The target was anthocyanidin 3-O-glucosyltransferase from lamiids, possibly a single domain of the enzyme.

Target sequence: MVSHLHIGVLAFPFGTHAAPLLALVRRLSASAPNTRFSFFNSSVSNSSLSNERVSDSYGDIRAYDVWDGTPEGFSGSHFEAVGLFLNASPDNFEKAIGEAEEETGMKICCLVTDAFLWFGGDLAAKRGIPWVPFWTAASCSLSVHVYTDEILNAVGSTG

Starting minibinder sequence: KKKKKKKKERAKERLEVARELIEELRKAPKTGKSKSEVLPKAIPAIQKVLDLFDDEEREGMSQMADGIIKNLSRMSNPEDIITFAIEFIEFLL

Backbone model:
């Protein structure tokens, strides 16, 4: 068995949040070739991101579609969509995390979540793993370096 | 009388109040550069926007906002705090 780390990354699927987080994941994966990244995001947001240059030649990154709570054919208002997401997302993200762990055979050892996912810290605490919030407002190269160090420190404490 | 007009007026009021709050927040990093100066502006701005929603509309939003405020309070860079707060207010609208 190869010694691999499994990092779960939870995106906020609205607005412009998911693209910077995926960019961070790609940079982390490039510098951590023995680490699996499972990227959890809505199907709509994932599809939108696939039109941007996805570096699938680097590292072990797998995207998972998480239902955002809107039924097929939903045509309601922004408010209705937000309400559905608020109700559905904590459970649906947790379910997707379990699916990724079963698929890989590796427990997720750290959750990196968009800070707009208000449940991210509680979810990590429930699983007894480190939580690293991602602040979309801090998008410079220094921010990437800081997140790299924060994740490595958190994961290193397990060893 | 006032319920029907109140709903339409509240939606319009939310947009105007949010615009004013966002403008005020954008000024904060230029005048107050520390976290201790910007948090007391950012947190009440989020709460004021939330108060403009009906009880039914804000039921789930209050839990999200509490978590967002907790996360916002963990940030150290004042400009990032302001940007994050503005982004959340815009998401609410």
């Amino acid at each position: 068995m190869v010694s691999h780390l499994h990092i779960g990354v939870l995106a906020f699927p609205f607005g412009t949040h998911a693209a910077p987080l995926l960019a961070l994941v790609r940079r982390l994966s490039a510098s951590a070739p023995n680490t699996r990244f499972s990227f959890f995001n809505s199907s709509v947001s994932n599809s939108s991101l696939s039109n941007e240059r996805v570096s699938d030649s680097y590292g072990d990154i797998r995207a998972y579609d998480v239902w955002d709570g809107t039924p097929e054919g939903f045509s309601g208002s922004h408010f209705e969509a937000v309400g559905l997401f608020l109700n559905a997302s904590p459970d649906n993200f947790e379910k997707a995390i379990g699916e990724a762990e079963e698929e890989t055979g590796m427990k997720i050892c750290c959750l990196v979540t968009d800070a707009f996912l208000w449940f991210g810290g509680d979810l990590a605490a429930k699983r007894g793993i480190p939580w690293v919030p991602f602040w979309t407002a801090a998008s410079c190269s220094l921010s990437v370096h800081v997140y790299t160090d924060e994740i490595l420190n958190a994961v290193g404490s397990t060893g | 009388k006032k319920k029907k007009k109140k709903k339409k007026e509240r939606a319009k009021e939310r947009l105007e109040v949010a615009r004013e709050l966002i403008e005020e927040l954008r000024k904060a990093p230029k005048t107050g550069k520390s976290k201790s100066e910007v948090l007391p502006k950012a947190i009440p701005a989020i709460q004021k926007v939330l108060d403009l929603f009906d009880d039914e509309e804000r039921e789930g939003m209050s839990q999200m906002a509490d978590g967002i405020i907790k996360n916002l309070s963990r940030m150290s860079n004042p400009e990032d705090i302001i940007t994050f707060a503005i982004e959340f207010i815009e998401f609410l609208l």

All structures and effects on binding were computed from predicted models of the interface, not measured.

## Variant 1: F53V/Q63L/E87L

In the F53V/Q63L/E87L variant, predicted recognition of the target was about equal to that of the starting design, which remained the reference. Binder Val53 still lay against target Phe79, while Leu63 lost a faint contact with target Trp118. Leu87 settled against target Trp135, but binder Phe91 lost its backbone hydrogen bond to target His78, so gains and losses may have cancelled.

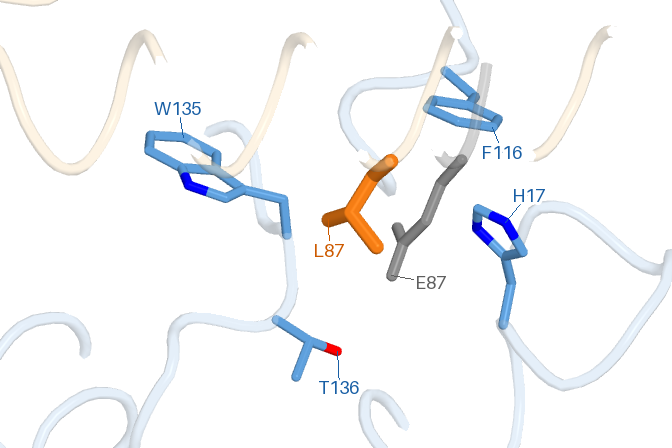
E87L with target His17, Phe116, Trp135 and Thr136 (old side chain gray, new orange, target residues blue). These views use one predicted model apiece and draw its polar contacts as dashes; the text goes by what most predictions agree on, which may be fewer bonds.

## Variant 2: E57D/G60A

The computed effect of E57D/G60A was improved target engagement, and this variant became the reference. In binder helix 3, Glu57 had only grazed target Phe79; the shorter Asp57 rested against it and hydrogen-bonded to target Ser77. Ala60 added a methyl group against target Glu80, and alanine generally stabilizes helices better than glycine. Either substitution could have supplied the gain.

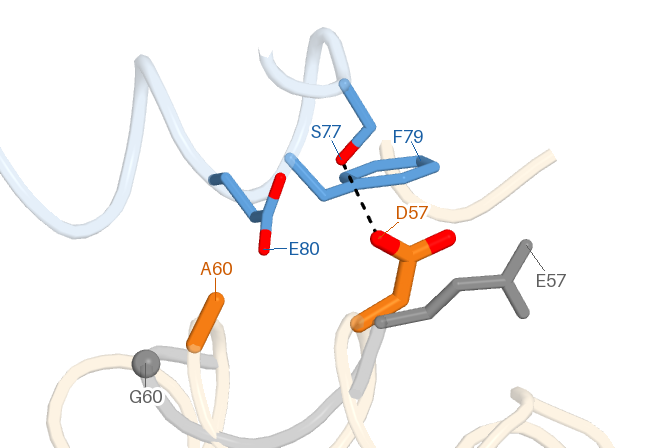
E57D/G60A with target Ser77, Phe79 and Glu80, the old binder laid onto the new pose.

## Variant 3: E56R/Q63T/F91L

With E56R/Q63T/F91L, predicted binding deteriorated sharply. Binder Arg56 removed a like-charge pairing with target Glu80 but formed no steady contact, and Thr63 still met target Trp118. In helix 4, Leu91 kept target Phe12 and Phe116 but lost Val82. A smaller side chain may have underfilled this hydrophobic patch, although its effect was not isolated.

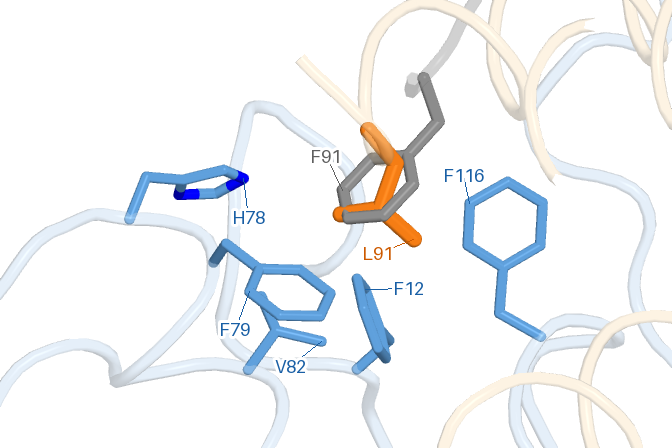
F91L with target Phe12, His78, Phe79, Val82 and Phe116.

## Variant 4: I68P

The I68P variant was predicted to bind worse than the reference. Binder Ile68 had rested on target Phe116, whereas proline only brushed target Leu86 and Trp118. Proline also lacks the amide hydrogen needed within a helix, and distortion of helix 3 could explain why contacts shifted at binder Asp57, Met61, Gln63 and Met64.

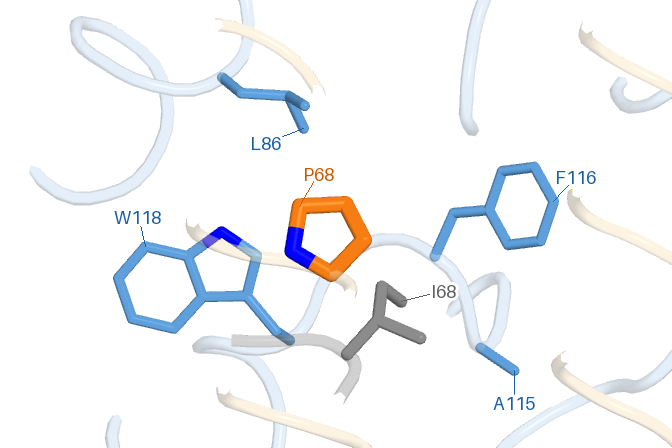
I68P with target Leu86, Ala115, Phe116 and Trp118.

## Variant 5: E56D/I68A/L92M

Modelled binding under E56D/I68A/L92M was severely impaired. Binder Ala68 no longer reached target Phe116, and nearby Met64 lost target Trp118. Asp56 had no steady partner, while Met92, like the leucine before it, only skimmed target Phe79. A hydrophobic gap at position 68 was a plausible cause, though the other substitutions may have contributed.

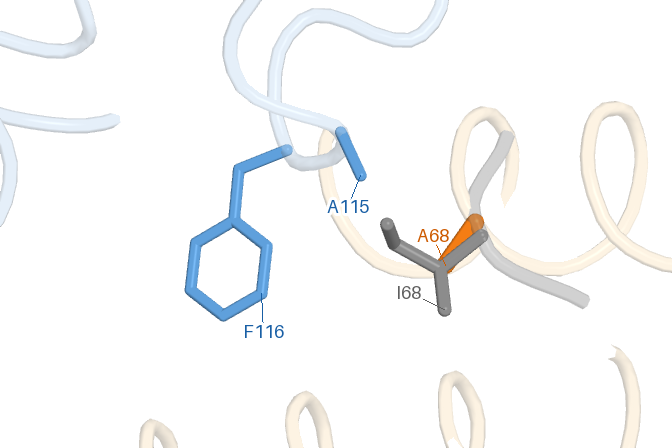
I68A with target Ala115 and Phe116.

## Variant 6: D57E/F84L

D57E/F84L left the design a weaker predicted binder. Restoring the longer glutamate at binder position 57 cost the hydrogen bond to target Ser77 and loosened contact with Phe79, consistent with aspartate fitting better there. Leu84 still met target Ala115 and Phe116, but with a smaller, nonaromatic surface. A new salt bridge from binder Lys70 to target Asp122 apparently did not compensate.

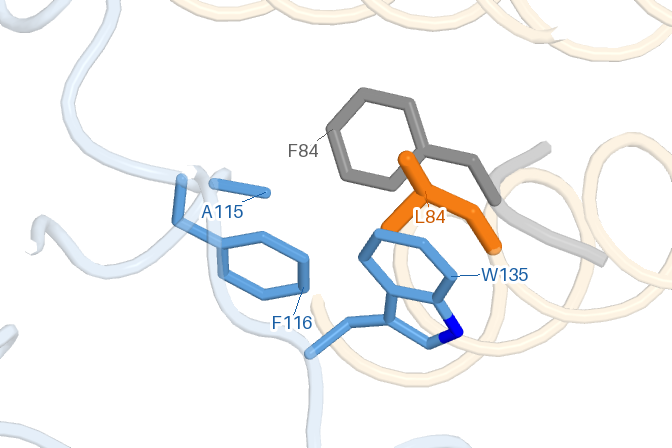
F84L with target Ala115, Phe116 and Trp135.

## Variant 7: A60K/Q63H

In the A60K/Q63H variant, predicted recognition was far poorer than in the reference. Despite its complementary charge, binder Lys60 made only slight contact with target Glu80, where alanine had fitted closely. His63 stayed against target Trp118. Hydrogen bonds from binder Asp57 to target Ser77 and binder Glu87 to the target Thr136 backbone disappeared, suggesting that the bulkier pair disturbed the wider fit.

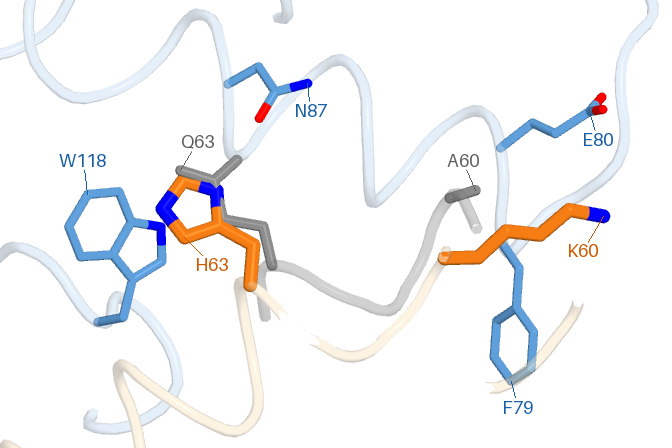
A60K/Q63H with target Phe79, Glu80, Asn87 and Trp118.

## Variant 8: I68V

I68V reduced computed target engagement. Binder Val68 still touched target Phe116, but binder Ala60 and Gln63 lost their contacts with target Glu80 and Trp118. Together with the proline and alanine variants, this suggested that the full bulk of isoleucine helped seat helix 3.

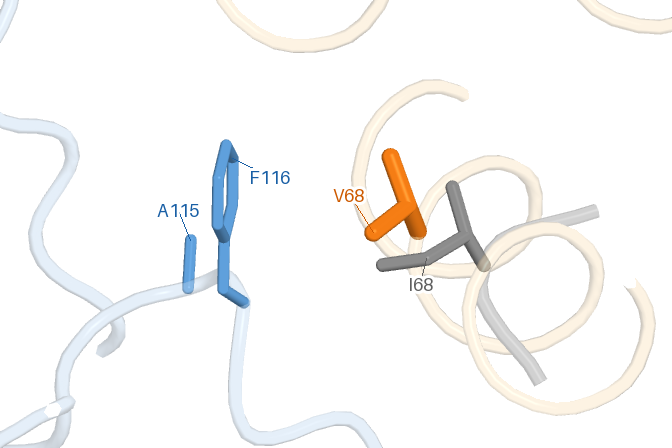
I68V with target Ala115 and Phe116.

## Variant 9: N71L

With N71L, predicted binding improved, and the variant became the reference. Binder Asn71 had lain against target Trp118 and hydrogen-bonded to its backbone. Leucine gave up that bond and nestled against target Ala115 and Trp131, while binder Thr83 gained a hydrogen bond to target Trp135. Covering this nonpolar surface was probably worth more than the lost polar interaction.

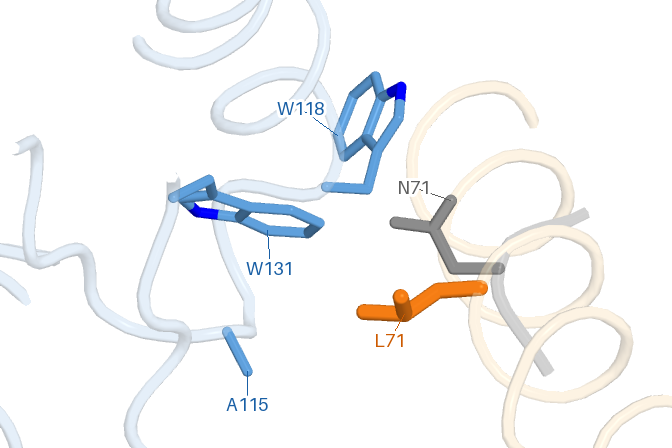
N71L with target Ala115, Trp118 and Trp131.

## Variant 10: K7E

The K7E variant was expected to bind about as well as the reference, which was retained. Lys7, in binder helix 1, had only grazed target Ser77, and glutamate made no steady contact. The position appeared too peripheral for its charge to matter.

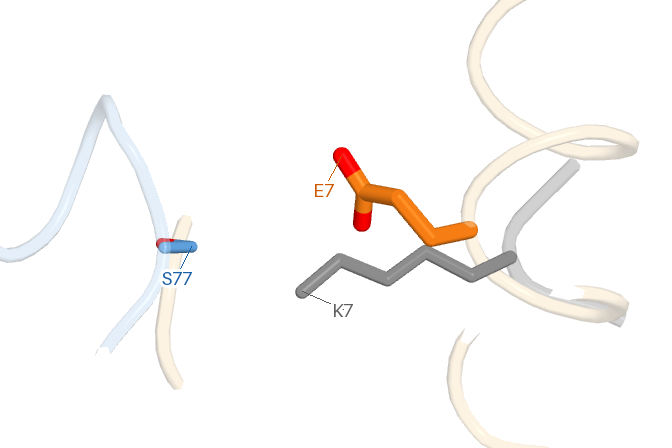
K7E with target Ser77.

## Variant 11: E87R/L92V

Predicted binding under E87R/L92V was impaired. Binder Glu87 had lain against target Phe116, Trp135 and Thr136, hydrogen-bonding to Thr136 and the Ala137 backbone. Arginine kept only a bond to the Thr136 backbone, while binder Val92 remained marginal to target Phe79. The long, positive side chain may have fitted this loop poorly, though it was not tested alone.

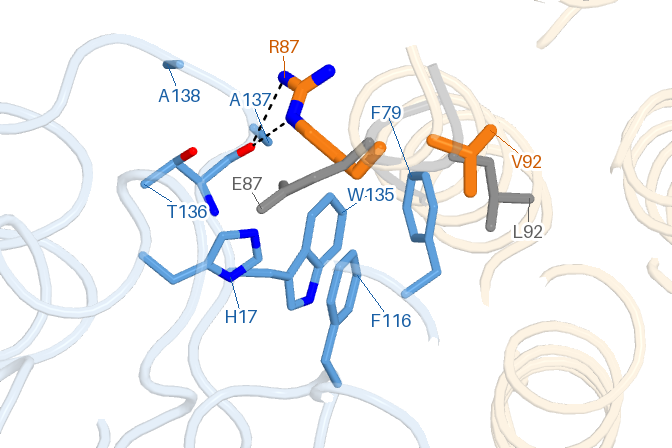
E87R/L92V with target His17, Phe79, Phe116, Trp135, Thr136, Ala137 and Ala138.

## Variant 12: E16K

E16K left the design an equally good binder in the model and was not kept. Neither side chain at this helix 1 position made steady contact with the target, which probably explained the tolerance of a charge reversal.

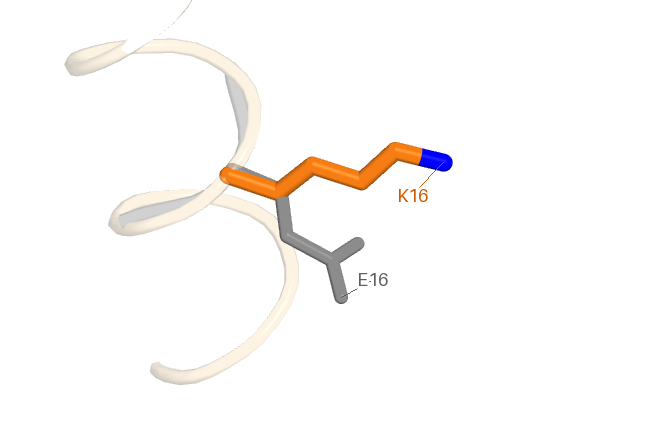
E16K, with no target residue close enough to be drawn.

## Variant 13: M64F/F84L

In the M64F/F84L variant, predicted recognition matched that of the reference, which stayed in place. Binder Phe64 kept methionine's contacts with target Phe12, Leu86, Phe116 and Trp118 and also reached Val82. Binder Leu84 lost the contact that phenylalanine had made with target Trp135. Better filling at one position may have offset poorer filling at the other.

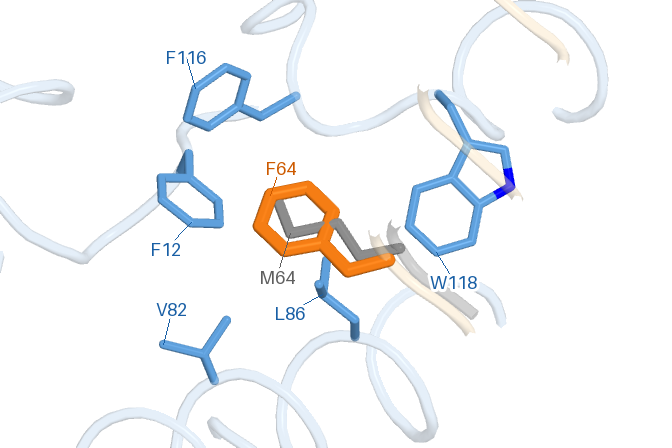
M64F with target Phe12, Val82, Leu86, Phe116 and Trp118.

## Variant 14: S76K

The computed effect of S76K on target engagement was negligible, and the reference was unchanged. In this binder loop, neither serine nor the longer, charged lysine found a steady partner on the target.

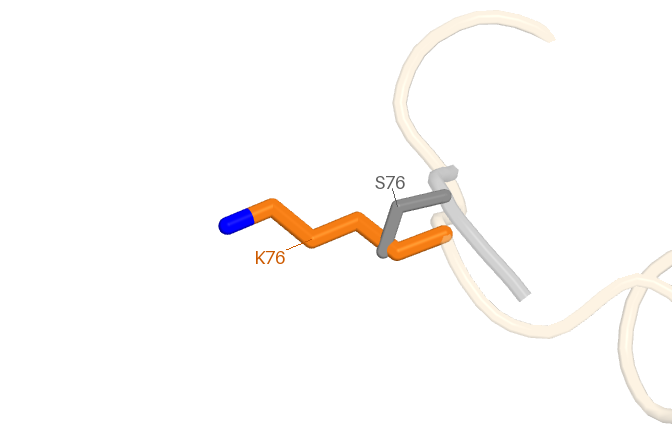
S76K, with no target residue close enough to be drawn.

## Variant 15: V49I/M64F/E87Q

With V49I/M64F/E87Q, predicted binding improved, giving a new reference. Binder Phe64 again extended its hydrophobic contacts to target Val82, this time with Phe84 intact. Gln87 kept contact with target Trp135 but lost glutamate's hydrogen bonds, so these appeared dispensable here. Ile49, in helix 2, had no steady target contact. Fuller packing by Phe64 or removal of the charge at position 87 could have helped, but no substitution was isolated.

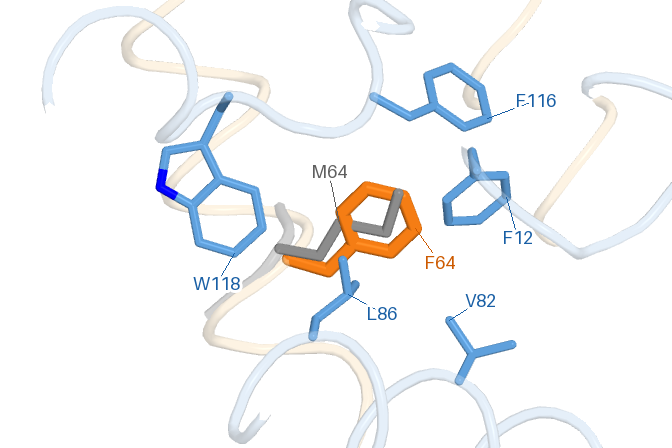
M64F with target Phe12, Val82, Leu86, Phe116 and Trp118.

## Variant 16: S62E

The S62E variant was predicted to bind about equally well and was not carried forward. Although binder position 62 lay in helix 3 between contacting residues, neither serine nor glutamate engaged the target, presumably because the side chain faced away.

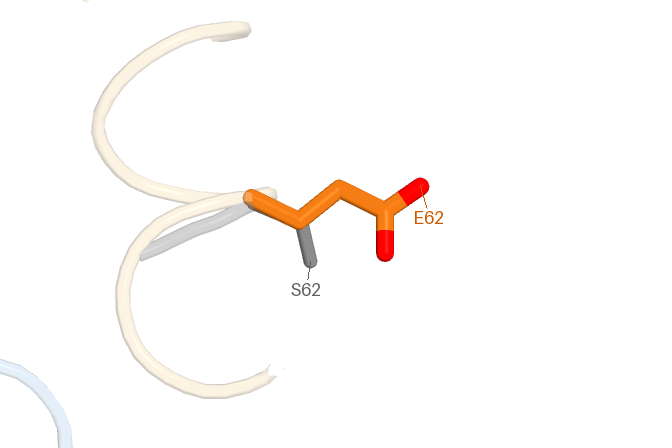
S62E, with no target residue close enough to be drawn.

## Variant 17: F53Y/Q63L

Modelled binding under F53Y/Q63L was greatly impaired. Binder Tyr53 still met target Phe79, and Leu63 kept target Trp118 while adding Asn87. These contacts did not explain the loss. Q63L had also appeared in the neutral first variant, but with different partners and an earlier reference, so the cause remained unresolved.

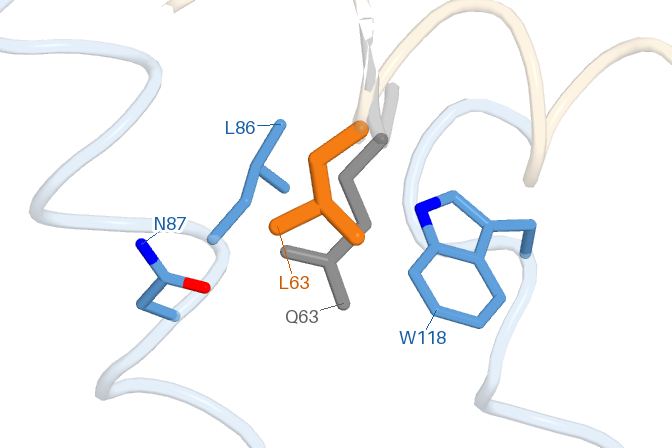
Q63L with target Leu86, Asn87 and Trp118.

## Variant 18: T31E

T31E left predicted binding essentially as it was, and the reference was kept. This binder loop position made no steady target contact with either side chain. Binder Thr83 gained a contact with target Trp135, without evident benefit.

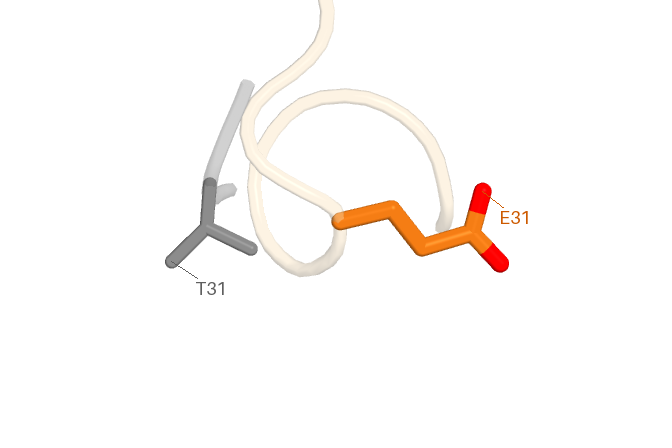
T31E, the old binder laid onto the new pose, with no target residue close enough to be drawn.

## Final design

Variant 15 was the best overall, carrying V49I/E57D/G60A/M64F/N71L/E87Q. It was predicted to bind far better than the starting design, with a confidently modelled interface.

Final sequence: KKKKKKKKERAKERLEVARELIEELRKAPKTGKSKSEVLPKAIPAIQKILDLFDDEDREAMSQFADGIIKLLSRMSNPEDIITFAIQFIEFLL

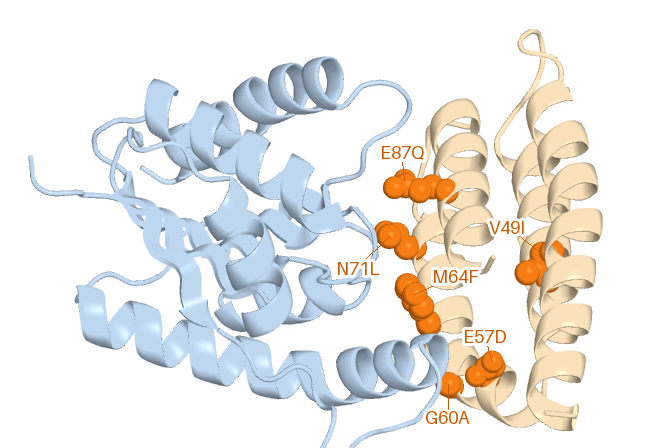
The final complex, with the target pale blue, the binder pale orange and side chains that differ from the start as orange spheres.

## What the predictions favored

The predictions favored large hydrophobic side chains on binder helices 3 and 4, covering a target surface rich in aromatic residues. Binder Phe64, Ile68, Phe84, Phe88 and Phe91 surrounded target Phe116, with Phe64 and Phe91 also covering target Phe12 and Val82. The clearest single-substitution evidence supported isoleucine over valine or proline at binder position 68, and leucine over asparagine at 71, beside target Ala115 and Trp131.

Near target Ser77, Phe79 and Glu80, the preferred design paired a short hydrogen-bonding Asp57 with a small Ala60, while binder Phe53 and Met61 covered Phe79. Neutral Gln63 and Gln87 lay against target Trp118 and Trp135, respectively. These preferences were less certain, as they came from combined substitutions or from contacts alone.

The predictions argued against shrinking Ile68 or placing proline there and, more tentatively, against leucine at binder positions 84 and 91, lysine at 60, arginine at 87 or replacement of Gln63. Charge changes at binder positions 7, 16, 31, 62 and 76, which lacked steady target contacts, offered no predicted gain.